# Tuning a minibinder against a tail protein

The target is a tail protein, or possibly a single domain of one.

Target sequence: MHYEMALKCKAAVAKFAAENGLRVAGDNVDFIPPRGGETYLKASYVEADSRSVDLSRKCRVYLAMVQIDVIFKPGIGTDRARLIAQNVAKYFPEGKILGDDKINLYVSEWAEVHGVQKAQTGWFFPVRFTVRCEQMEASGYALT

The site combines a helical face, where alanines lie among lysines, with neighboring loops that offer charged side chains and exposed backbone. Against it we set an 89-residue minibinder.

Starting design: SSDLSPEERREVKRLQEVAKEAARKARSPREFLRYLRENYPKEGVEFLKRLGFMSERSVGGLDSAIKNPPPSLIEVIKEKIEDAKKEQQ

Co-folded model of the target and the binder:
């Protein structure tokens, strides 16, 4: 389930980026940060333990944290990157549907912009939210 | 709410328009990518590079993505096709 959840989250981030003219750092592909100081996005997905939520064990809940880093070049100020981070957070409000007919996936805790941080890749604003998937366990292999 | 130069804004707008056109024409992610290969090959490559689905160093076209599309790219394209259907009604 976490594989499918991560795919949906990654697609949502890419859709936001396309609509807003932003570059996204790809997983396992060569990415060369923009030399002109262009702000870009990087998404991370952190799994949490799954659990059954009813006494018959017919429903499993999968939780994950999604972090979207709004990465920018030092020395150009933070106002533009903070605005982009705010817009990322607005794109992932509590209750936003990220799933489809096959996967009941949604934002379970709204996105928050956290304070600016420094890493090897540059300065960034982390935007974090939680996603929840509810899966009925009538026959666990029927959903593949 | 972009921090892009005027030139970059024009390129982004062009890519967005090309993606919308392909989404209106296609019934599937592979049709979307084939449409880009046939009609907008340079823009199609840039679309994939900007979203992290193709290496910035790649000199190839869209054939690899058509043959073996990354699963998350498939999901993005499906959503764009659905959005285009809603706009046409």
């Amino acid at each position: 389930m976490h594989y499918e959840m991560a795919l949906k989250c990654k697609a949502a981030v890419a859709k936001f980026a396309a609509e807003n003219g932003l570059r996204v750092a790809g997983d396992n592909v060569d990415f060369i940060p923009p030399r002109g100081g262009e702000t870009y996005l990087k998404a991370s997905y952190v799994e949490a333990d799954s659990r059954s939520v009813d006494l018959s064990r017919k429903c499993r809940v999968y939780l994950a944290m999604v972090q979207i880093d709004v990465i920018f070049k030092p020395g150009i100020g933070t106002d533009r990157a903070r605005l982009i981070a705010q817009n990322v957070a607005k794109y992932f409000p509590e209750g936003k549907i990220l799933g489809d007919d096959k996967i009941n996936l949604y934002v379970s805790e709204w996105a928050e912009v956290h304070g600016v941080q420094k890493a090897q890749t540059g300065w960034f604003f982390p935007v974090r939210f939680t996603v929840r998937c509810e899966q009925m366990e009538a026959s666990g292999y029927a959903l593949t | 709410s972009s921090d892009l130069s005027p030139e970059e804004r024009r390129e982004v707008k062009r890519l967005q328009e090309v993606a919308k056109e392909a989404a209106r024409k296609a019934r599937s992610p592979r049709e979307f990518l084939r449409y880009l290969r046939e009609n907008y090959p340079k823009e199609g490559v840039e679309f994939l590079k900007r979203l992290g689905f193709m290496s910035e160093r790649s000199v190839g076209g869209l054939d690899s993505a058509i043959k073996n599309p990354p699963p998350s790219l498939i999901e993005v394209i499906k959503e764009k096709i659905e959005d285009a259907k809603k706009e046409q009604q």

Nothing here rests on binding measurements: every structure and every outcome is computed. Each mutant is built from, and compared with, the best design so far, which we call the working design. Mutations always refer to the binder.

## 1. Glu46→Ile + Ser55→Gly

With Glu46→Ile + Ser55→Gly, predicted binding is essentially unchanged. Helix position 46 gives up its salt bridge to target Arg23, while loop position 55 still only grazes target Val29 and Asp30. Binder residues 56 and 57 gain backbone hydrogen bonds to Asp30, which may compensate. We keep the starting design.

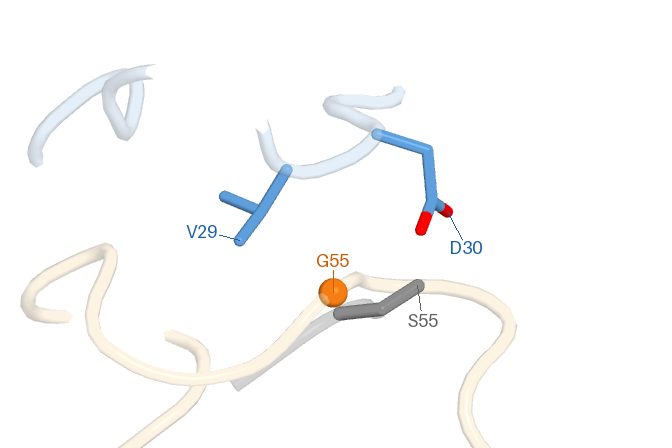
Ser55→Gly beside target Val29 and Asp30, with the old side chain gray, the new one orange and target residues blue. Throughout, dashed lines are the polar contacts of just the one model drawn; the description keeps to bonds found in a majority of the models.

## 2. Arg50→Trp + Glu79→Gln

Arg50→Trp + Glu79→Gln underperforms badly in silico, and no reliable binding mode emerges. Binder Arg50 normally packs against target Arg23, pairs with Glu38 and hydrogen-bonds to the backbone of Gly21 and Val24. Binder Glu79 pairs with target Lys15. Both mutations remove a salt-bridging charge, so we cannot apportion the loss.

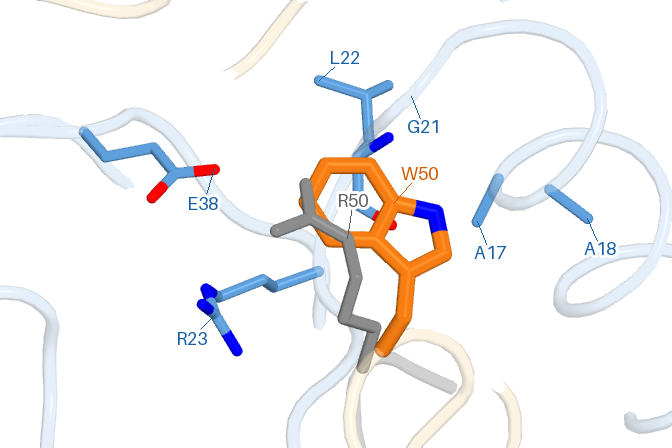
Arg50→Trp, overlaid on the earlier pose, near target Gly21, Arg23 and Glu38.

## 3. Glu56→Ala

Glu56→Ala is expected to be a much weaker binder, and its placement becomes uncertain. This loop glutamate forms a salt bridge with target Arg23, which alanine cannot do. The acid may also help that arginine tolerate the nearby positive charge of binder Arg50.

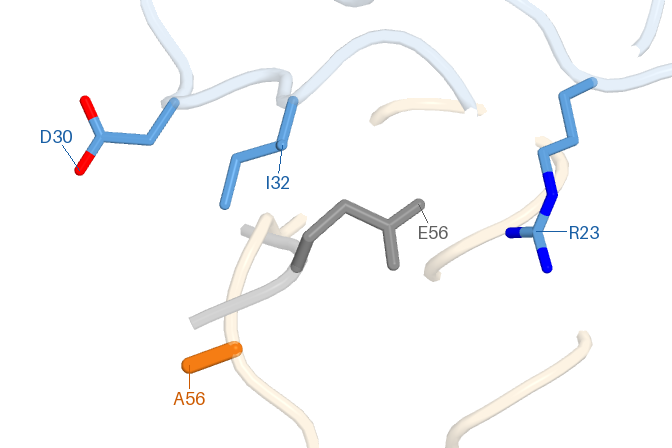
Glu56→Ala, overlaid on the earlier pose, near target Arg23, Asp30 and Ile32.

## 4. Asp3→Ala + Ser55→Ala

For Asp3→Ala + Ser55→Ala, predicted binding is reduced. Asp3, in the binder's opening loop, had a salt bridge to target Arg80, whereas Ser55 only brushed the target. With two mutations and no trustworthy model of the complex, the cause stays open.

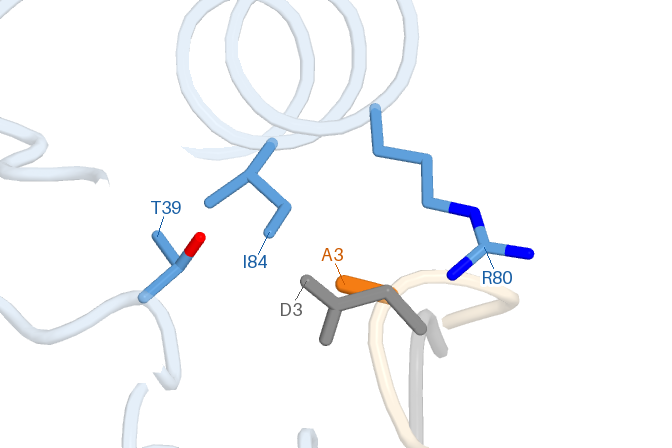
Asp3→Ala near target Thr39, Arg80 and Ile84.

## 5. Arg50→Lys

Arg50→Lys is computed to be strongly unfavorable, leaving no dependable pose. Lysine keeps the charge, so charge alone seems insufficient here. Arginine's flat, branched tip can probably engage target Glu38 and the Gly21 backbone together while resting against Arg23, which a single amino group would struggle to match.

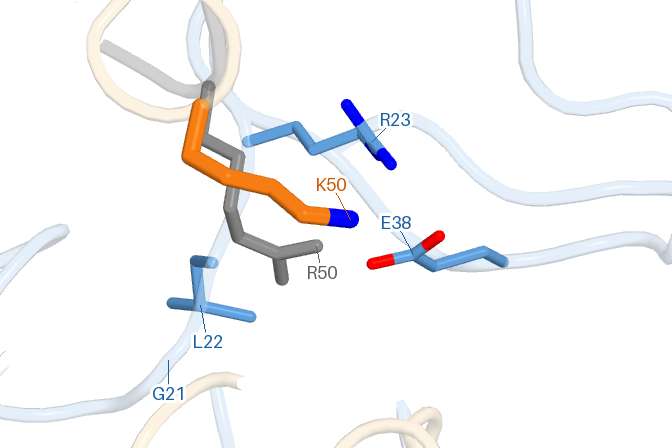
Arg50→Lys, overlaid on the earlier pose, near target Gly21, Arg23 and Glu38.

## 6. Pro71→Ser + Val76→Thr

Pro71→Ser + Val76→Thr underperforms by a wide margin in silico and cannot be placed reliably. Both positions lie in the binder's last helix, with Pro71 against target Leu7 and Val76 against Ala11. Bringing hydroxyl groups to these nonpolar contacts plausibly weakens the packing, though either mutation could dominate.

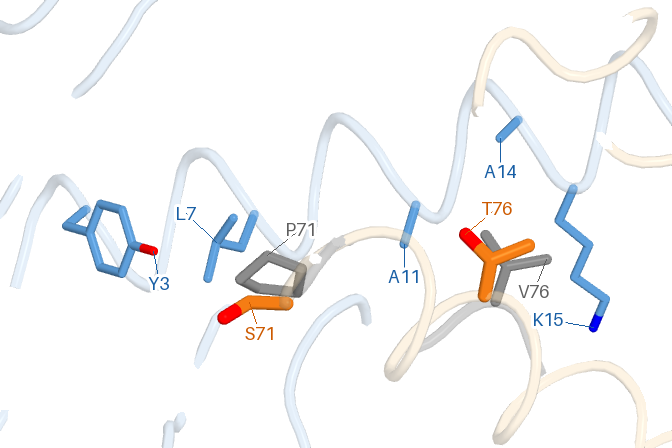
Pro71→Ser + Val76→Thr, overlaid on the earlier pose, near target Leu7 and Ala11.

## 7. Phe53→Met + Arg57→Asn

Phe53→Met + Arg57→Asn leaves predicted binding about where it was. In this binder loop, Phe53 rested on target Ala14 and Arg57 paired with Asp30; the replacements make only glancing contact. The contacts do not explain why this costs so little. The working design stays.

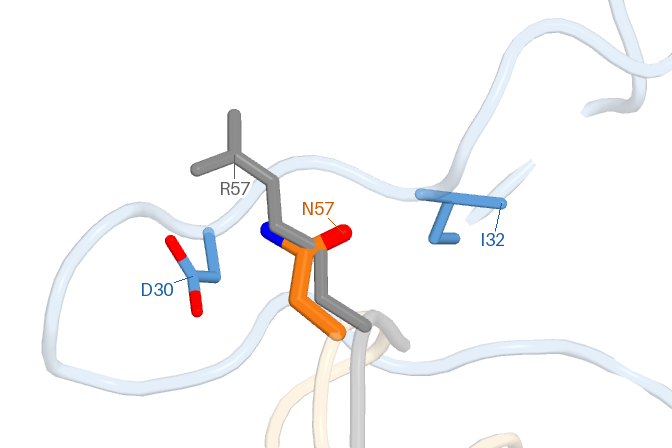
Arg57→Asn near target Asp30 and Ile32.

## 8. Phe47→Lys + Glu75→Tyr

With Phe47→Lys + Glu75→Tyr, predicted binding is sharply reduced and the pose is in doubt. Binder Glu75 had a salt bridge to target Lys8, which tyrosine cannot replace. Phe47 only skimmed target Ala18, but a lysine there might also disturb the binder's own helix packing.

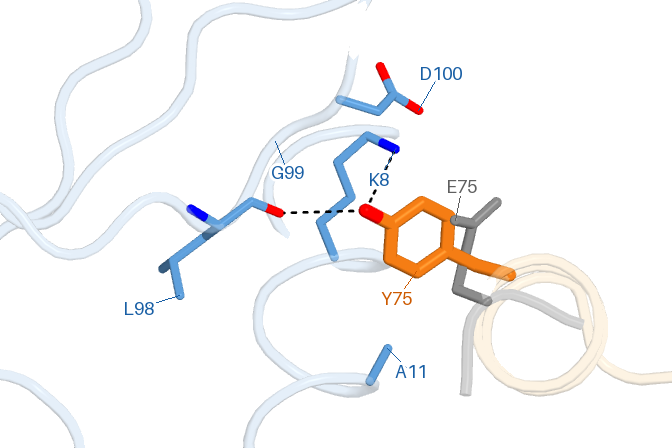
Glu75→Tyr near target Lys8, Ala11 and Asp100.

## 9. Arg57→Tyr

Arg57→Tyr is expected to be a far weaker binder, with no settled position on the target. The salt bridge to target Asp30 cannot form, yet the asparagine mutant lost it too at little cost. The rigid, bulky ring is therefore the likelier problem.

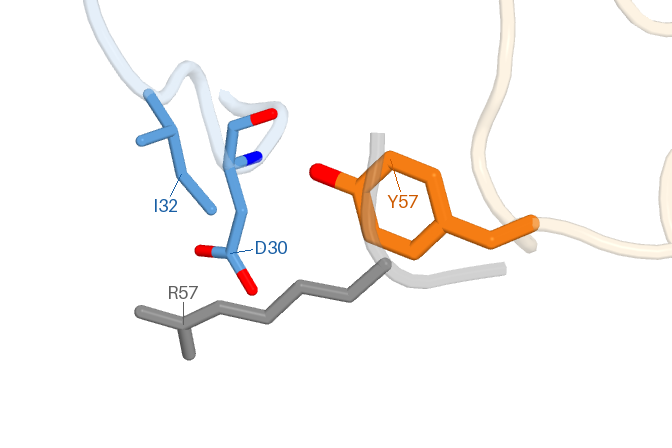
Arg57→Tyr, overlaid on the earlier pose, near target Asp30 and Ile32.

## 10. Val76→Phe

Val76→Phe strongly outperforms the working design in silico. Valine reached only target Ala11, whereas phenylalanine spreads over Ala11, Ala14, Lys15 and Ala18. Those small alanines apparently leave a shallow nonpolar patch that a ring can cover. Binder Glu79 loses its packing and salt bridge with Lys15, but the trade pays off, and this becomes the working design.

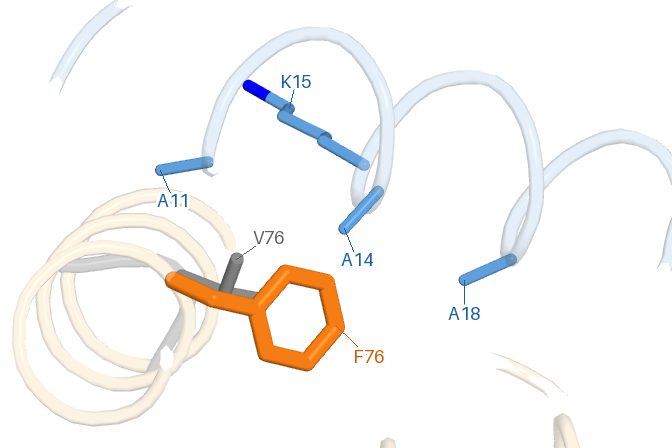
Val76→Phe against target Ala11, Ala14, Lys15 and Ala18.

## 11. Glu75→Lys + Glu79→Arg

Glu75→Lys + Glu79→Arg is computed to be highly unfavorable, and no convincing complex forms. Binder Glu75 was paired with target Lys8, and Glu79 lay loosely beside Ala11 and Lys15. Reversing both charges points positive side chains at target lysines, so repulsion is a reasonable explanation.

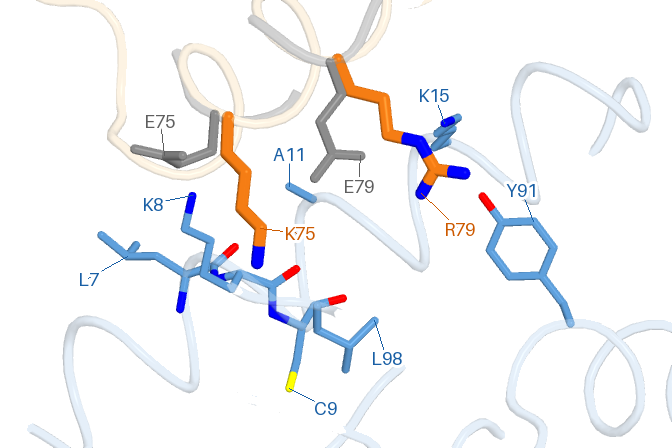
Glu75→Lys + Glu79→Arg, overlaid on the earlier pose, near target Lys8, Ala11 and Lys15.

## 12. Glu75→Lys

Glu75→Lys alone also underperforms in silico, though less severely. The new lysine packs against target Lys8 and Ala11 and hydrogen-bonds to the Gly99 backbone. However, the Lys8 salt bridge becomes a meeting of like charges, and binder Phe76 loses its contact with Ala11. The milder result suggests that Arg79 added to the previous penalty.

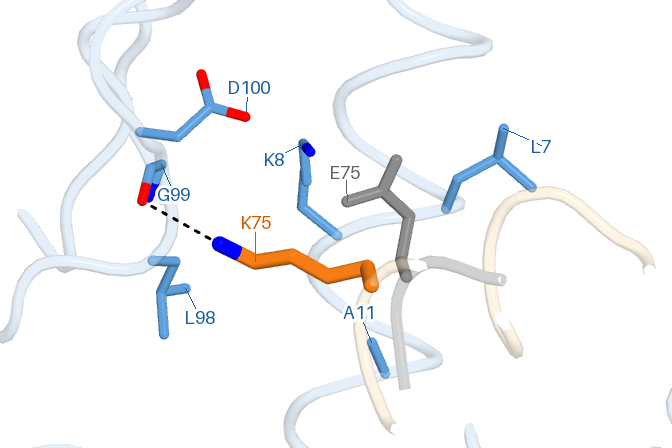
Glu75→Lys near target Lys8, Ala11 and Gly99.

## 13. Ser72→Glu + Glu79→Leu

With Ser72→Glu + Glu79→Leu, predicted binding is improved. Leu79 packs against target Ala11 and Lys15, where glutamate had been loose, plausibly extending the nonpolar patch beside binder Phe76. Position 72 goes from packing against target Lys10 to light contact, while binder Asp3 gains contacts with target Glu38 and Thr39. We cannot credit either mutation alone, and both enter the working design.

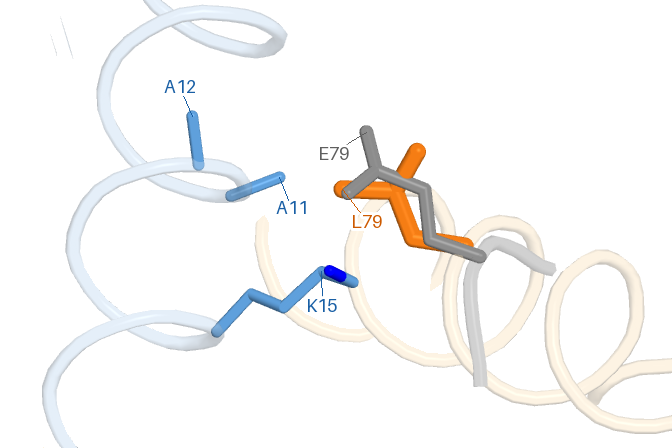
Glu79→Leu against target Ala11, Ala12 and Lys15.

## 14. Leu51→Glu

Leu51→Glu is expected to be a much weaker binder, with no reliable pose. From its binder helix, Leu51 sits against target Ala17 and Ala18. Those methyl groups offer a carboxylate no partner, so burying a charge there is probably costly.

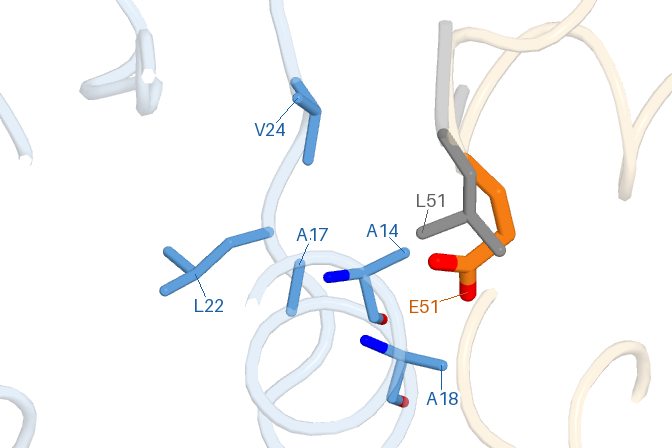
Leu51→Glu, overlaid on the earlier pose, near target Ala17, Ala18 and Val24.

## 15. Ser55→Tyr + Arg57→Asn

Ser55→Tyr + Arg57→Asn greatly reduces predicted binding and leaves the arrangement unresolved. Binder Ser55 lay lightly against target Val29 and Asp30, and Arg57 paired with Asp30. Asn57 was tolerated earlier, albeit in a different sequence, so suspicion falls on tyrosine crowding the loop.

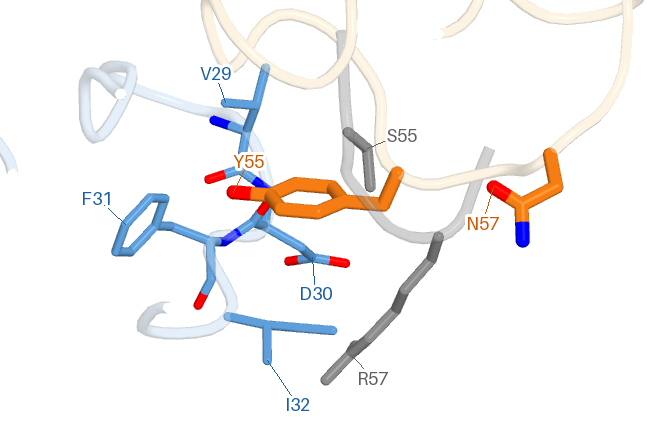
Ser55→Tyr + Arg57→Asn, overlaid on the earlier pose, near target Val29, Asp30 and Ile32.

## 16. Asp3→Ala

Asp3→Ala on its own is computed to be roughly neutral. Packing against target Glu38 and hydrogen bonds to Thr39 give way to faint contact, while binder Arg57 gains packing against target Ile32. This hints that Ser55→Ala caused the loss in mutant 4, although Asp3 had a different partner then. The working design keeps Asp3.

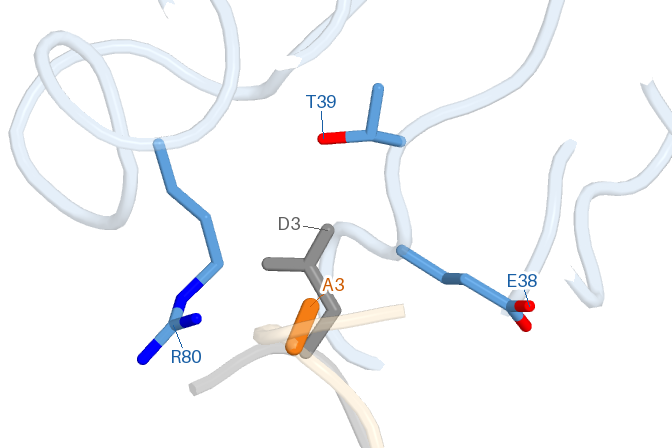
Asp3→Ala near target Glu38, Thr39 and Arg80.

## 17. Arg50→Met + Glu56→Ile

Arg50→Met + Glu56→Ile underperforms heavily in silico, without a credible pose. Nonpolar side chains might preserve some packing against target Arg23 and Ile32. They cannot supply the salt bridges that position 50 made to target Glu38 and position 56 to Arg23, and both positions have already proved sensitive alone.

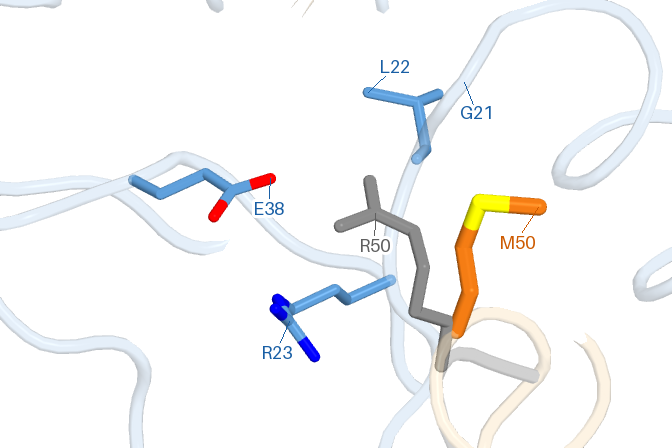
Arg50→Met, overlaid on the earlier pose, near target Gly21, Arg23 and Glu38.

## 18. Arg50→Lys + Ser55→Arg

For Arg50→Lys + Ser55→Arg, predicted binding is much reduced and the placement is unclear. An arginine at 55 could in principle pair with target Asp30, which serine only brushed, but we see no rescue. Lys50 alone was enough for a large loss earlier, so we learn little about Arg55.

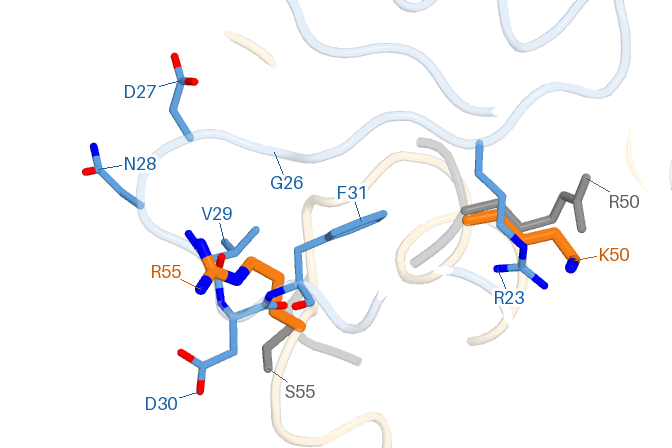
Arg50→Lys + Ser55→Arg, overlaid on the earlier pose, near target Arg23, Val29 and Asp30.

## 19. Leu4→Tyr + Phe53→Trp

Leu4→Tyr + Phe53→Trp is computed to be very unfavorable, and the binder finds no well-defined position. Binder Leu4 packed against target Glu38, and Phe53 against Ala14. Both loop residues grow larger, so crowding is plausible, but we cannot say at which one.

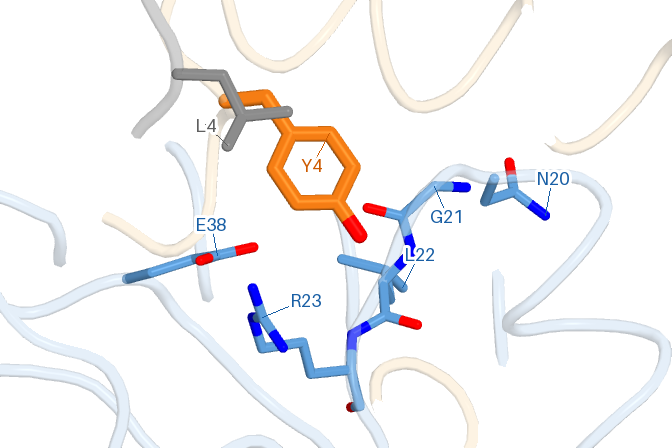
Leu4→Tyr, overlaid on the earlier pose, near target Gly21, Arg23 and Glu38.

## What the target wants

The best design overall is mutant 13, carrying Ser72→Glu + Val76→Phe + Glu79→Leu. It is expected to be a much stronger binder than the starting design, and its interface is modelled with confidence.

Final design: SSDLSPEERREVKRLQEVAKEAARKARSPREFLRYLRENYPKEGVEFLKRLGFMSERSVGGLDSAIKNPPPELIEFIKLKIEDAKKEQQ

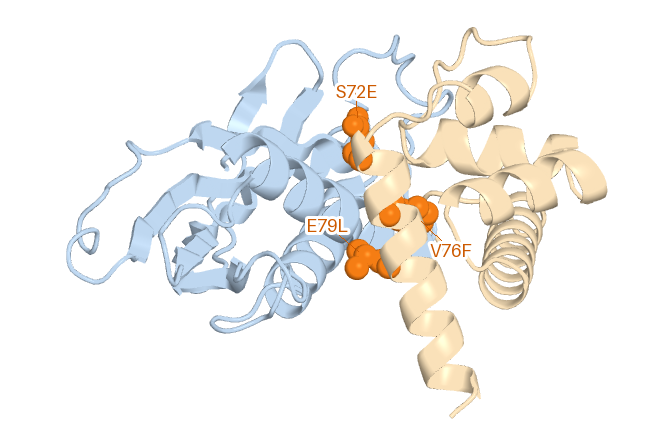
The final complex, with the target pale blue, the binder pale orange and side chains that differ from the start as orange spheres.

On the target's helical face, the predictions favor nonpolar coverage. Phenylalanine at binder position 76, spanning target Ala11 to Ala18, brings the clearest gain. Leu51 covers target Ala17 and Ala18, and Leu79, introduced together with Glu72, adds packing against Ala11 and Lys15. At the edge, binder position 75 does best as an acid facing target Lys8.

At the target's loops, the predictions favor specific polar partners: arginine at binder position 50 for target Glu38 and the nearby backbone, and glutamate at 56 for target Arg23. The side-chain contacts of binder Asp3, Glu46 and Arg57 appear more negotiable.

The predictions argue against replacing binder Arg50, even with lysine, putting a charge at 51, or facing the target's lysines with positive residues. They also disfavor tyrosine at 57 and, less certainly, added bulk at 55 or at 4 and 53 together.